# A Nanobody for a Bacillota Helix-Turn-Helix Domain

The target is a helix-turn-helix domain from Bacillota: MIKTIRVMLISDNKQKTKLFQYANAARFAYNWALGREKENYVKGGKFISDANLRKKFTKLKKTDGYLWLNDVSNNVPKQAIKDACDSYKRFFKGIAGYPKFKSRKYAVPSFYQDNIKIQFTDTHVKVEGFAASKKKNKQKLN

The starting nanobody, numbered sequentially along its chain: QVQLQESGGGLVQAGGSLRLSCAASGNTGSIYAMGWYRQAPGKEREFVAAISWLGSTKYADSVKGRFTISRDNAKNTVYLQMNSLKPEDTAVYYCASESRDYWGQGTQVTVSS

The structures and outcomes that follow are plausible computed predictions, and none has been verified by measurement.

## CDR2 and the target helix at Asp71

The first candidate changes binder serine 56 to asparagine in CDR2, where the serine rests against target Leu67. Predicted binding is essentially unchanged, so the starting design remains the current lead. Asn56 hydrogen-bonds to the target's Asp71 and Asn70 backbone but leaves Leu67, and these effects may cancel.

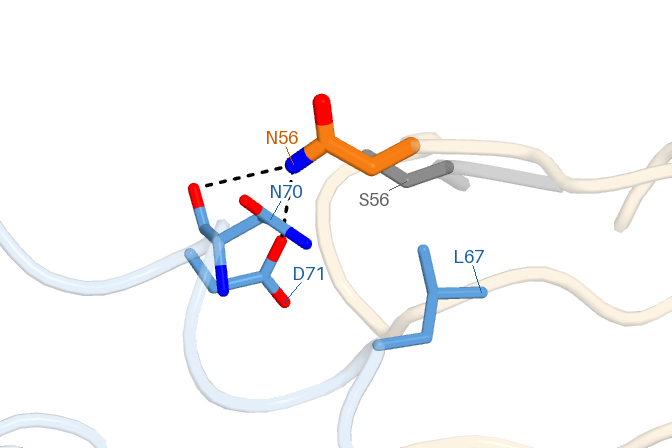
Binder serine 56 (gray) to asparagine (orange), with target Leu67, Asn70 and Asp71 (blue). Throughout, dashed lines are the polar contacts of just the one model drawn; the text follows the consensus of the predictions, so the two can differ.

Next, serine 52 to glycine removes a side chain that touches target Leu67 and hydrogen-bonds to Asp71. The candidate ranks about level and is not kept. Gly52 only grazes those residues, but binder Leu54, Gly55 and Ser56 gain contacts that may compensate.

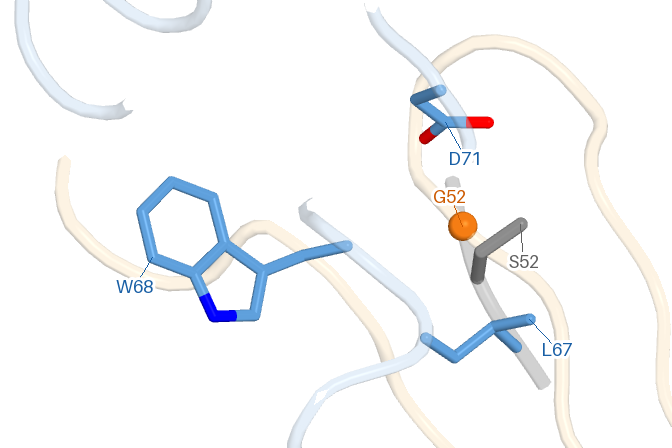
Serine 52 to glycine, beside target Leu67, Trp68 and Asp71.

## The three loops and the surface around Trp68

Serine 56 to asparagine, beside target Leu67, is now paired with arginine 100 to lysine in CDR3, where the arginine forms a salt bridge with target Asp64. Computed binding goes up, and both changes enter the current lead. Lys100 keeps the bridge, while Asn56 makes its hydrogen bonds without leaving Leu67; binder Trp53 loses contact with target Thr17. Only the lysine distinguishes this candidate from the first, so it appears to help, at least alongside Asn56.

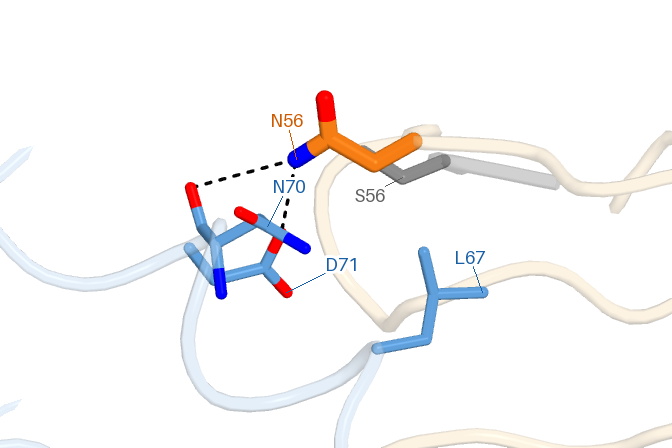
Serine 56 to asparagine, with target Leu67, Asn70 and Asp71.

The next candidate combines asparagine 56 to serine, glutamate 98 to aspartate and aspartate 101 to arginine. Asn56 contacts target Leu67, Asn70 and Asp71, Glu98 hydrogen-bonds to the target backbone from Tyr66 to Trp68, and Asp101 has no stable partner. The result ranks far worse and is dropped. No reliable complex emerges; possibly the shorter aspartate cannot reach that backbone.

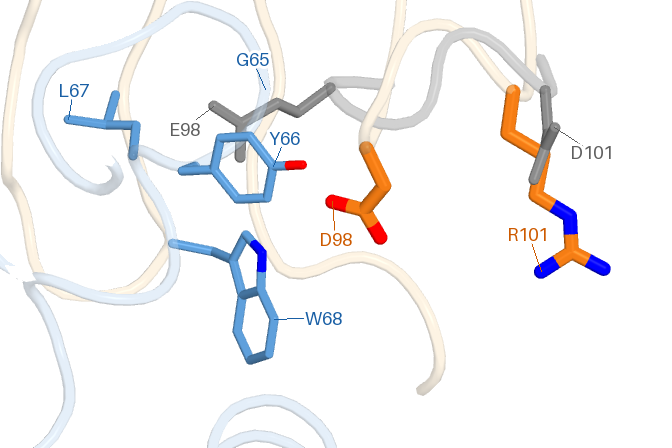
Glutamate 98 to aspartate and aspartate 101 to arginine, overlaid on the earlier pose with target Gly65 through Trp68.

Tyrosine 32 to isoleucine, in CDR1, accompanies asparagine 56 to serine. Tyr32 lies against target Gln21 and Trp68 and hydrogen-bonds to Asn24, while Asn56 bonds to target Asn70 and Asp71. The pair comes out far behind in the prediction, with no dependable placement. Because serine served about as well as asparagine at position 56 earlier, losing the tyrosine is the likelier cause.

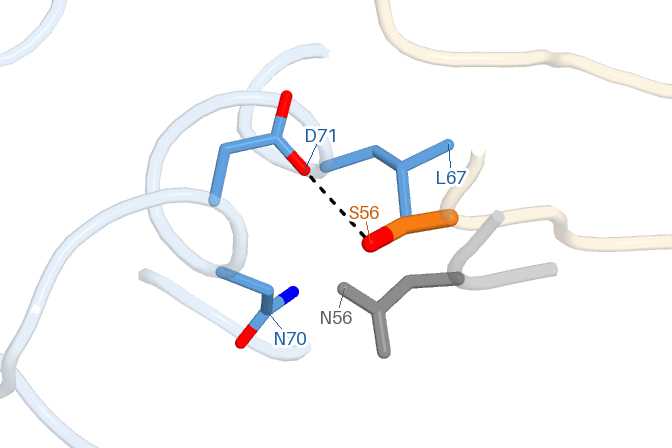
Asparagine 56 to serine, near target Leu67, Asn70 and Asp71.

Alanine 33 to asparagine and leucine 54 to valine alter residues that touch target Trp68 and Asp71, respectively. Computed binding goes down sharply, and the binding geometry becomes uncertain. A larger polar group may fit poorly against Trp68, or the branched valine may distort CDR2.

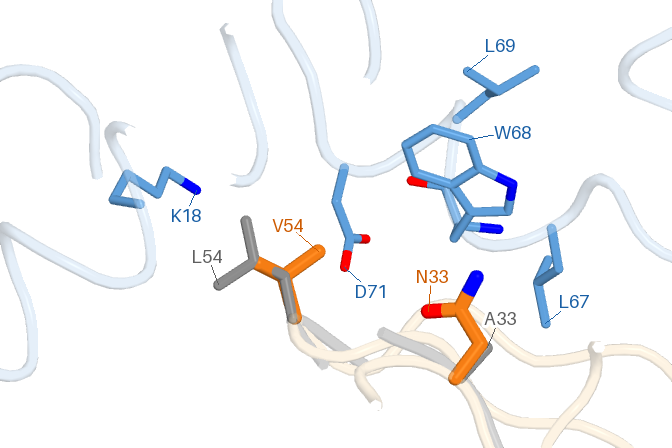
Alanine 33 to asparagine and leucine 54 to valine, overlaid on the earlier pose near target Lys18, Trp68 and Asp71.

Another candidate joins serine 52 to phenylalanine with glutamate 98 to serine. The old side chains hydrogen-bond to target Asp71 and the backbone around Leu67, respectively. It is far inferior by the score and cannot be placed reliably. The ring may crowd the helix, and serine is probably too short to replace glutamate.

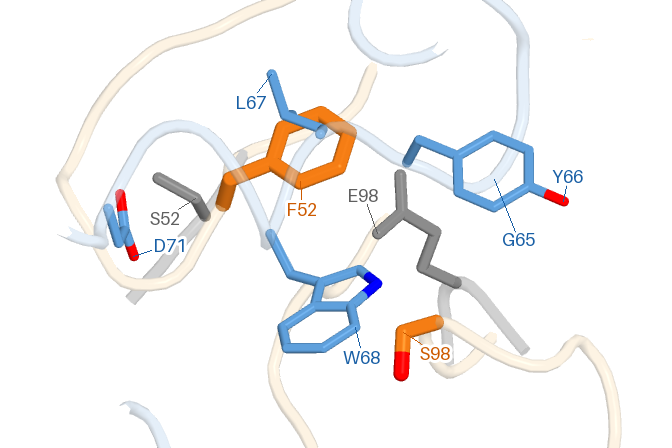
Serine 52 to phenylalanine and glutamate 98 to serine, overlaid on the earlier pose with target Gly65 through Trp68 and Asp71.

Tryptophan 53 to lysine, glutamate 98 to leucine and lysine 100 to glutamate come together. Trp53 bonds through its backbone to target Asp71, Glu98 holds the target backbone, and Lys100 pairs with target Asp64. This candidate is predicted to bind much more weakly, so the current lead stands. No convincing arrangement is found, plausibly because Glu100 would repel Asp64 and leucine's side chain cannot hydrogen-bond.

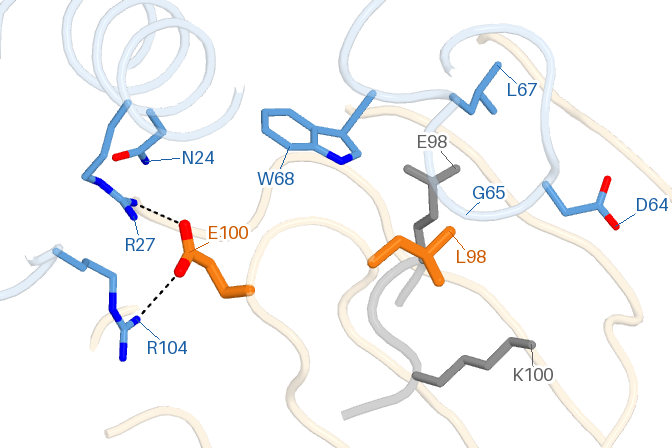
Glutamate 98 to leucine and lysine 100 to glutamate, with target Asp64, Gly65, Leu67 and Trp68.

## The patch at Lys62, Thr63 and Leu67

Lysine 58 to leucine replaces a CDR2 side chain that hydrogen-bonds to the backbone of target Lys62. The candidate comes out ahead in the prediction and becomes the current lead. Leu58 nestles against target Lys62, Thr63 and Leu67. Binder Glu98 gains packing against target Trp68, although it and Asn56 each lose a bond to the target backbone. Covering this patch with a nonpolar group probably outweighs those hydrogen bonds.

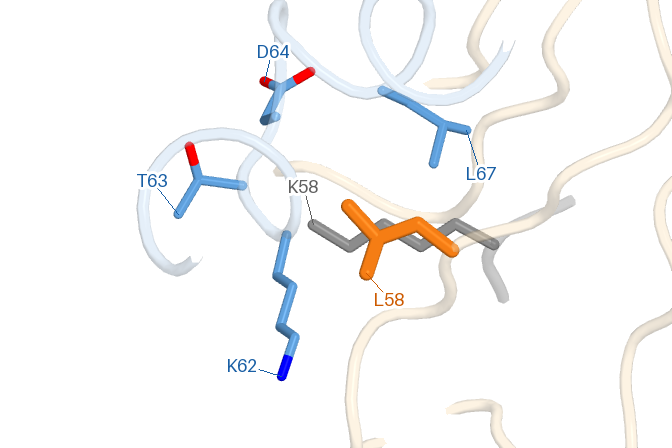
Lysine 58 to leucine, with target Lys62, Thr63, Asp64 and Leu67.

Alanine 33 to isoleucine, serine 52 to arginine and leucine 58 to tryptophan follow. Ala33 now only brushes target Trp68, Ser52 bonds to target Asp71, and Leu58 covers the patch just described. The combination ranks far worse and yields no trustworthy complex. Every replacement is larger, which suggests crowding.

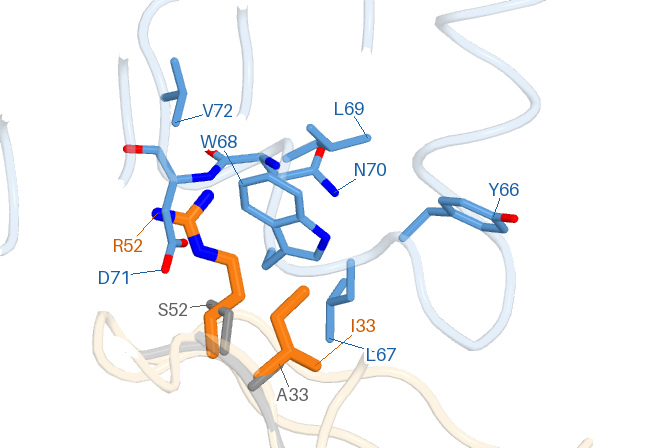
Serine 52 to arginine and alanine 33 to isoleucine, overlaid on the earlier pose along target Tyr66 through Val72.

## Loop contacts near Thr17, Gln21 and Asp71

The next changes are glycine 29 to asparagine, tryptophan 53 to asparagine and aspartate 101 to arginine. Gly29 skims target Thr17, Trp53 bonds through its backbone to target Asp71, and Asp101 lacks a steady contact. This candidate is predicted to bind more tightly, and all three changes carry forward. Asn29 and Asn53 preserve the old contacts, while Arg101 approaches the similarly charged target Arg104. These contacts do not explain the gain.

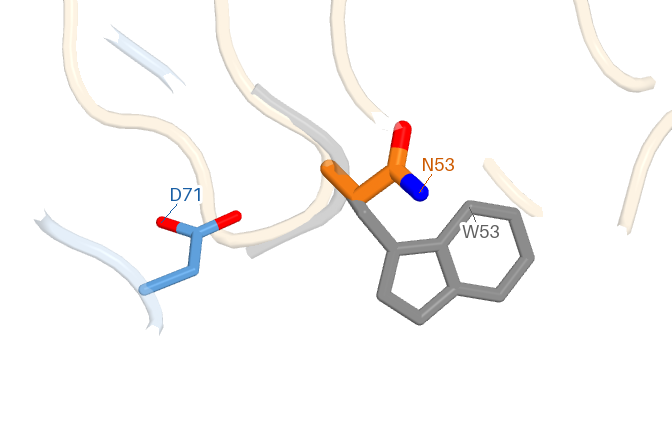
Tryptophan 53 to asparagine, beside target Asp71.

Asparagine 29 to serine and asparagine 53 to arginine revisit those contacts with target Thr17 and Asp71. With them comes glutamate 98 to aspartate, where the glutamate now rests on target Trp68. The candidate is inferior by the score and is set aside. All three positions keep their contacts, leaving the cause unclear.

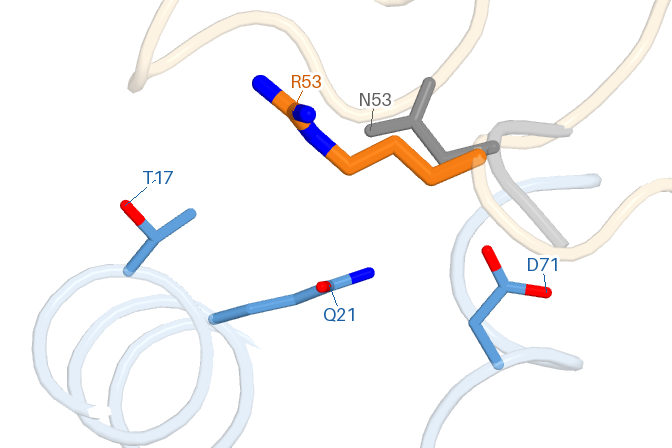
Asparagine 53 to arginine, with target Thr17, Gln21 and Asp71.

Serine 52 to asparagine is tested alone, at the contact with target Leu67 and Asp71. Computed binding goes down steeply, and the nanobody has no well-defined position. Since glycine was tolerated here, and the candidates carrying phenylalanine or arginine also fell far behind, the site probably has room for only a small residue.

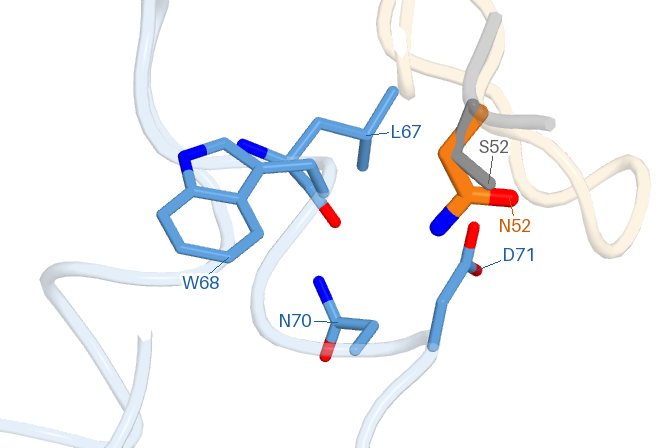
Serine 52 to asparagine, overlaid on the earlier pose with target Leu67, Trp68, Asn70 and Asp71.

Isoleucine 51 to leucine is combined with leucine 54 to phenylalanine. Ile51 scarcely reaches target Leu67, while Leu54 leans on target Asp71 and bonds to it through the backbone. The pair ranks worse and is not kept. Those contacts persist, and Phe54 also meets target Lys18, so the loss has no evident cause. An added contact does not guarantee a better design.

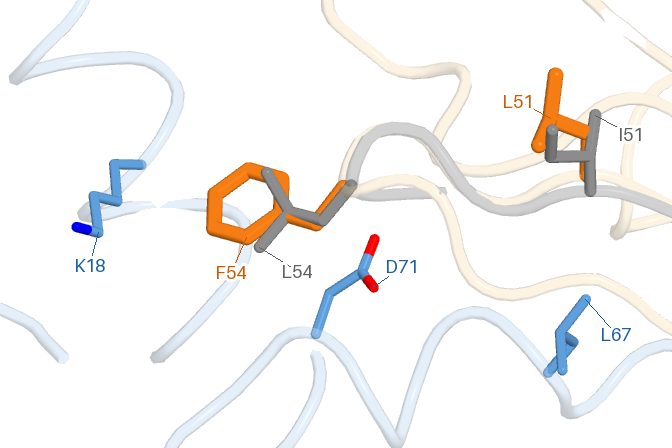
Isoleucine 51 to leucine and leucine 54 to phenylalanine, with target Lys18, Leu67 and Asp71.

Tyrosine 32 to tryptophan, serine 52 to histidine and leucine 58 to tyrosine are introduced together. On the target, the old residues touch Gln21, Asn24 and Trp68; Leu67 and Asp71; and the Lys62 patch, respectively. The prediction puts this candidate far behind, without a credible binding mode. Histidine probably exceeds the space at position 52, though the other rings may contribute.

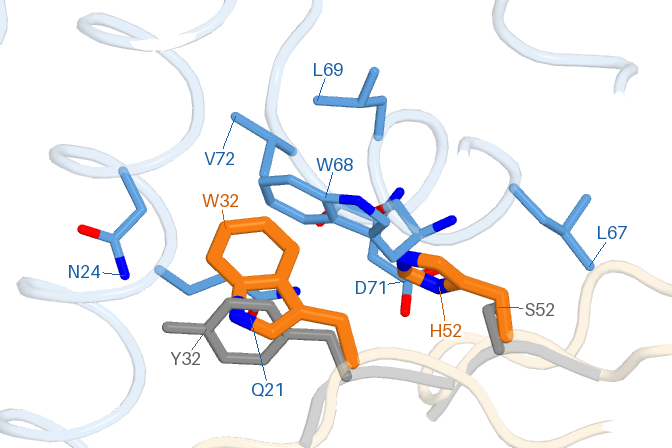
Tyrosine 32 to tryptophan and serine 52 to histidine, overlaid on the earlier pose near target Gln21, Asn24, Trp68 and Asp71.

Isoleucine 51 to valine shortens a side chain in marginal contact with target Leu67. Predicted binding holds about steady, and the current lead keeps isoleucine. Valine's contact is equally faint, suggesting that the missing methyl group contributes little.

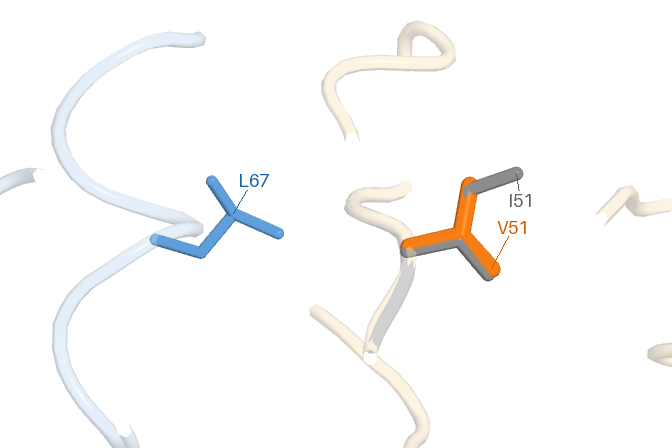
Isoleucine 51 to valine, beside target Leu67.

Tyrosine 32 to glycine and serine 52 to glycine remove the ring against target Gln21 and Trp68 and the hydroxyl beside target Asp71. The candidate ranks far worse, and its placement is unresolved. Gly52 was tolerated in the starting design, so the missing tyrosine is again the likelier explanation.

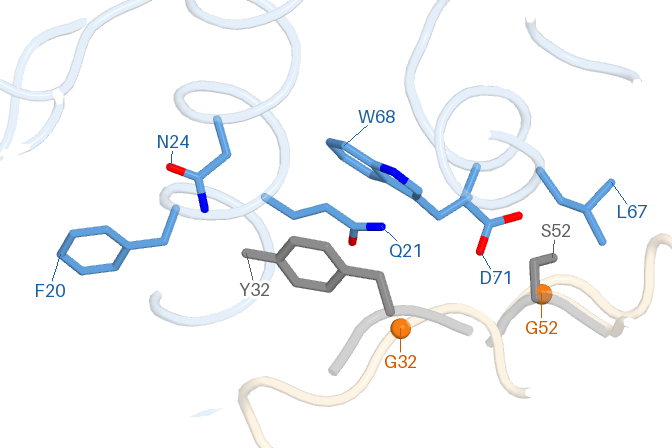
Tyrosine 32 and serine 52 to glycine, overlaid on the earlier pose with target Gln21, Asn24, Trp68 and Asp71.

## The whole interface

The best design overall is: QVQLQESGGGLVQAGGSLRLSCAASGNTNSIYAMGWYRQAPGKEREFVAAISNLGNTLYADSVKGRFTISRDNAKNTVYLQMNSLKPEDTAVYYCASESKRYWGQGTQVTVSS

It ranks far better than the start and has a confidently predicted interface. Its new residues are Asn29, Asn53, Asn56, Leu58, Lys100 and Arg101.

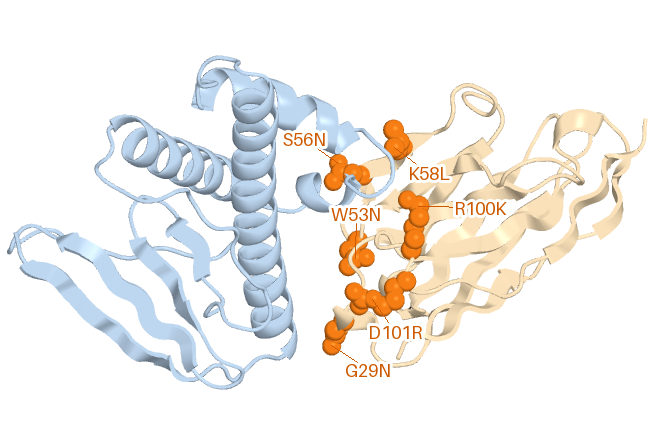
The final complex, with the target pale blue, the binder pale orange and side chains that differ from the start as orange spheres.

The predictions favor tyrosine at binder position 32, packing against target Gln21 and Trp68 and hydrogen-bonding to Asn24. They favor a CDR2 that surrounds target Asp71 with hydrogen bonds from a small Ser52, from Asn56 and from the backbone at positions 53 and 54. Leucine at binder position 58 suits the target's Lys62, Thr63 and Leu67. In CDR3, the favored design keeps Glu98 against target Trp68 and a positive Lys100 by target Asp64, which the binder's framework residues Tyr37 and Phe47 also contact.

The clearest thing to avoid is a residue larger than serine at position 52. The predictions also disfavor candidates that replace binder Tyr32, Leu54 or Glu98, enlarge Ala33, put an aromatic ring at 58 or reverse the charge at 100, although those changes were tested only in combinations.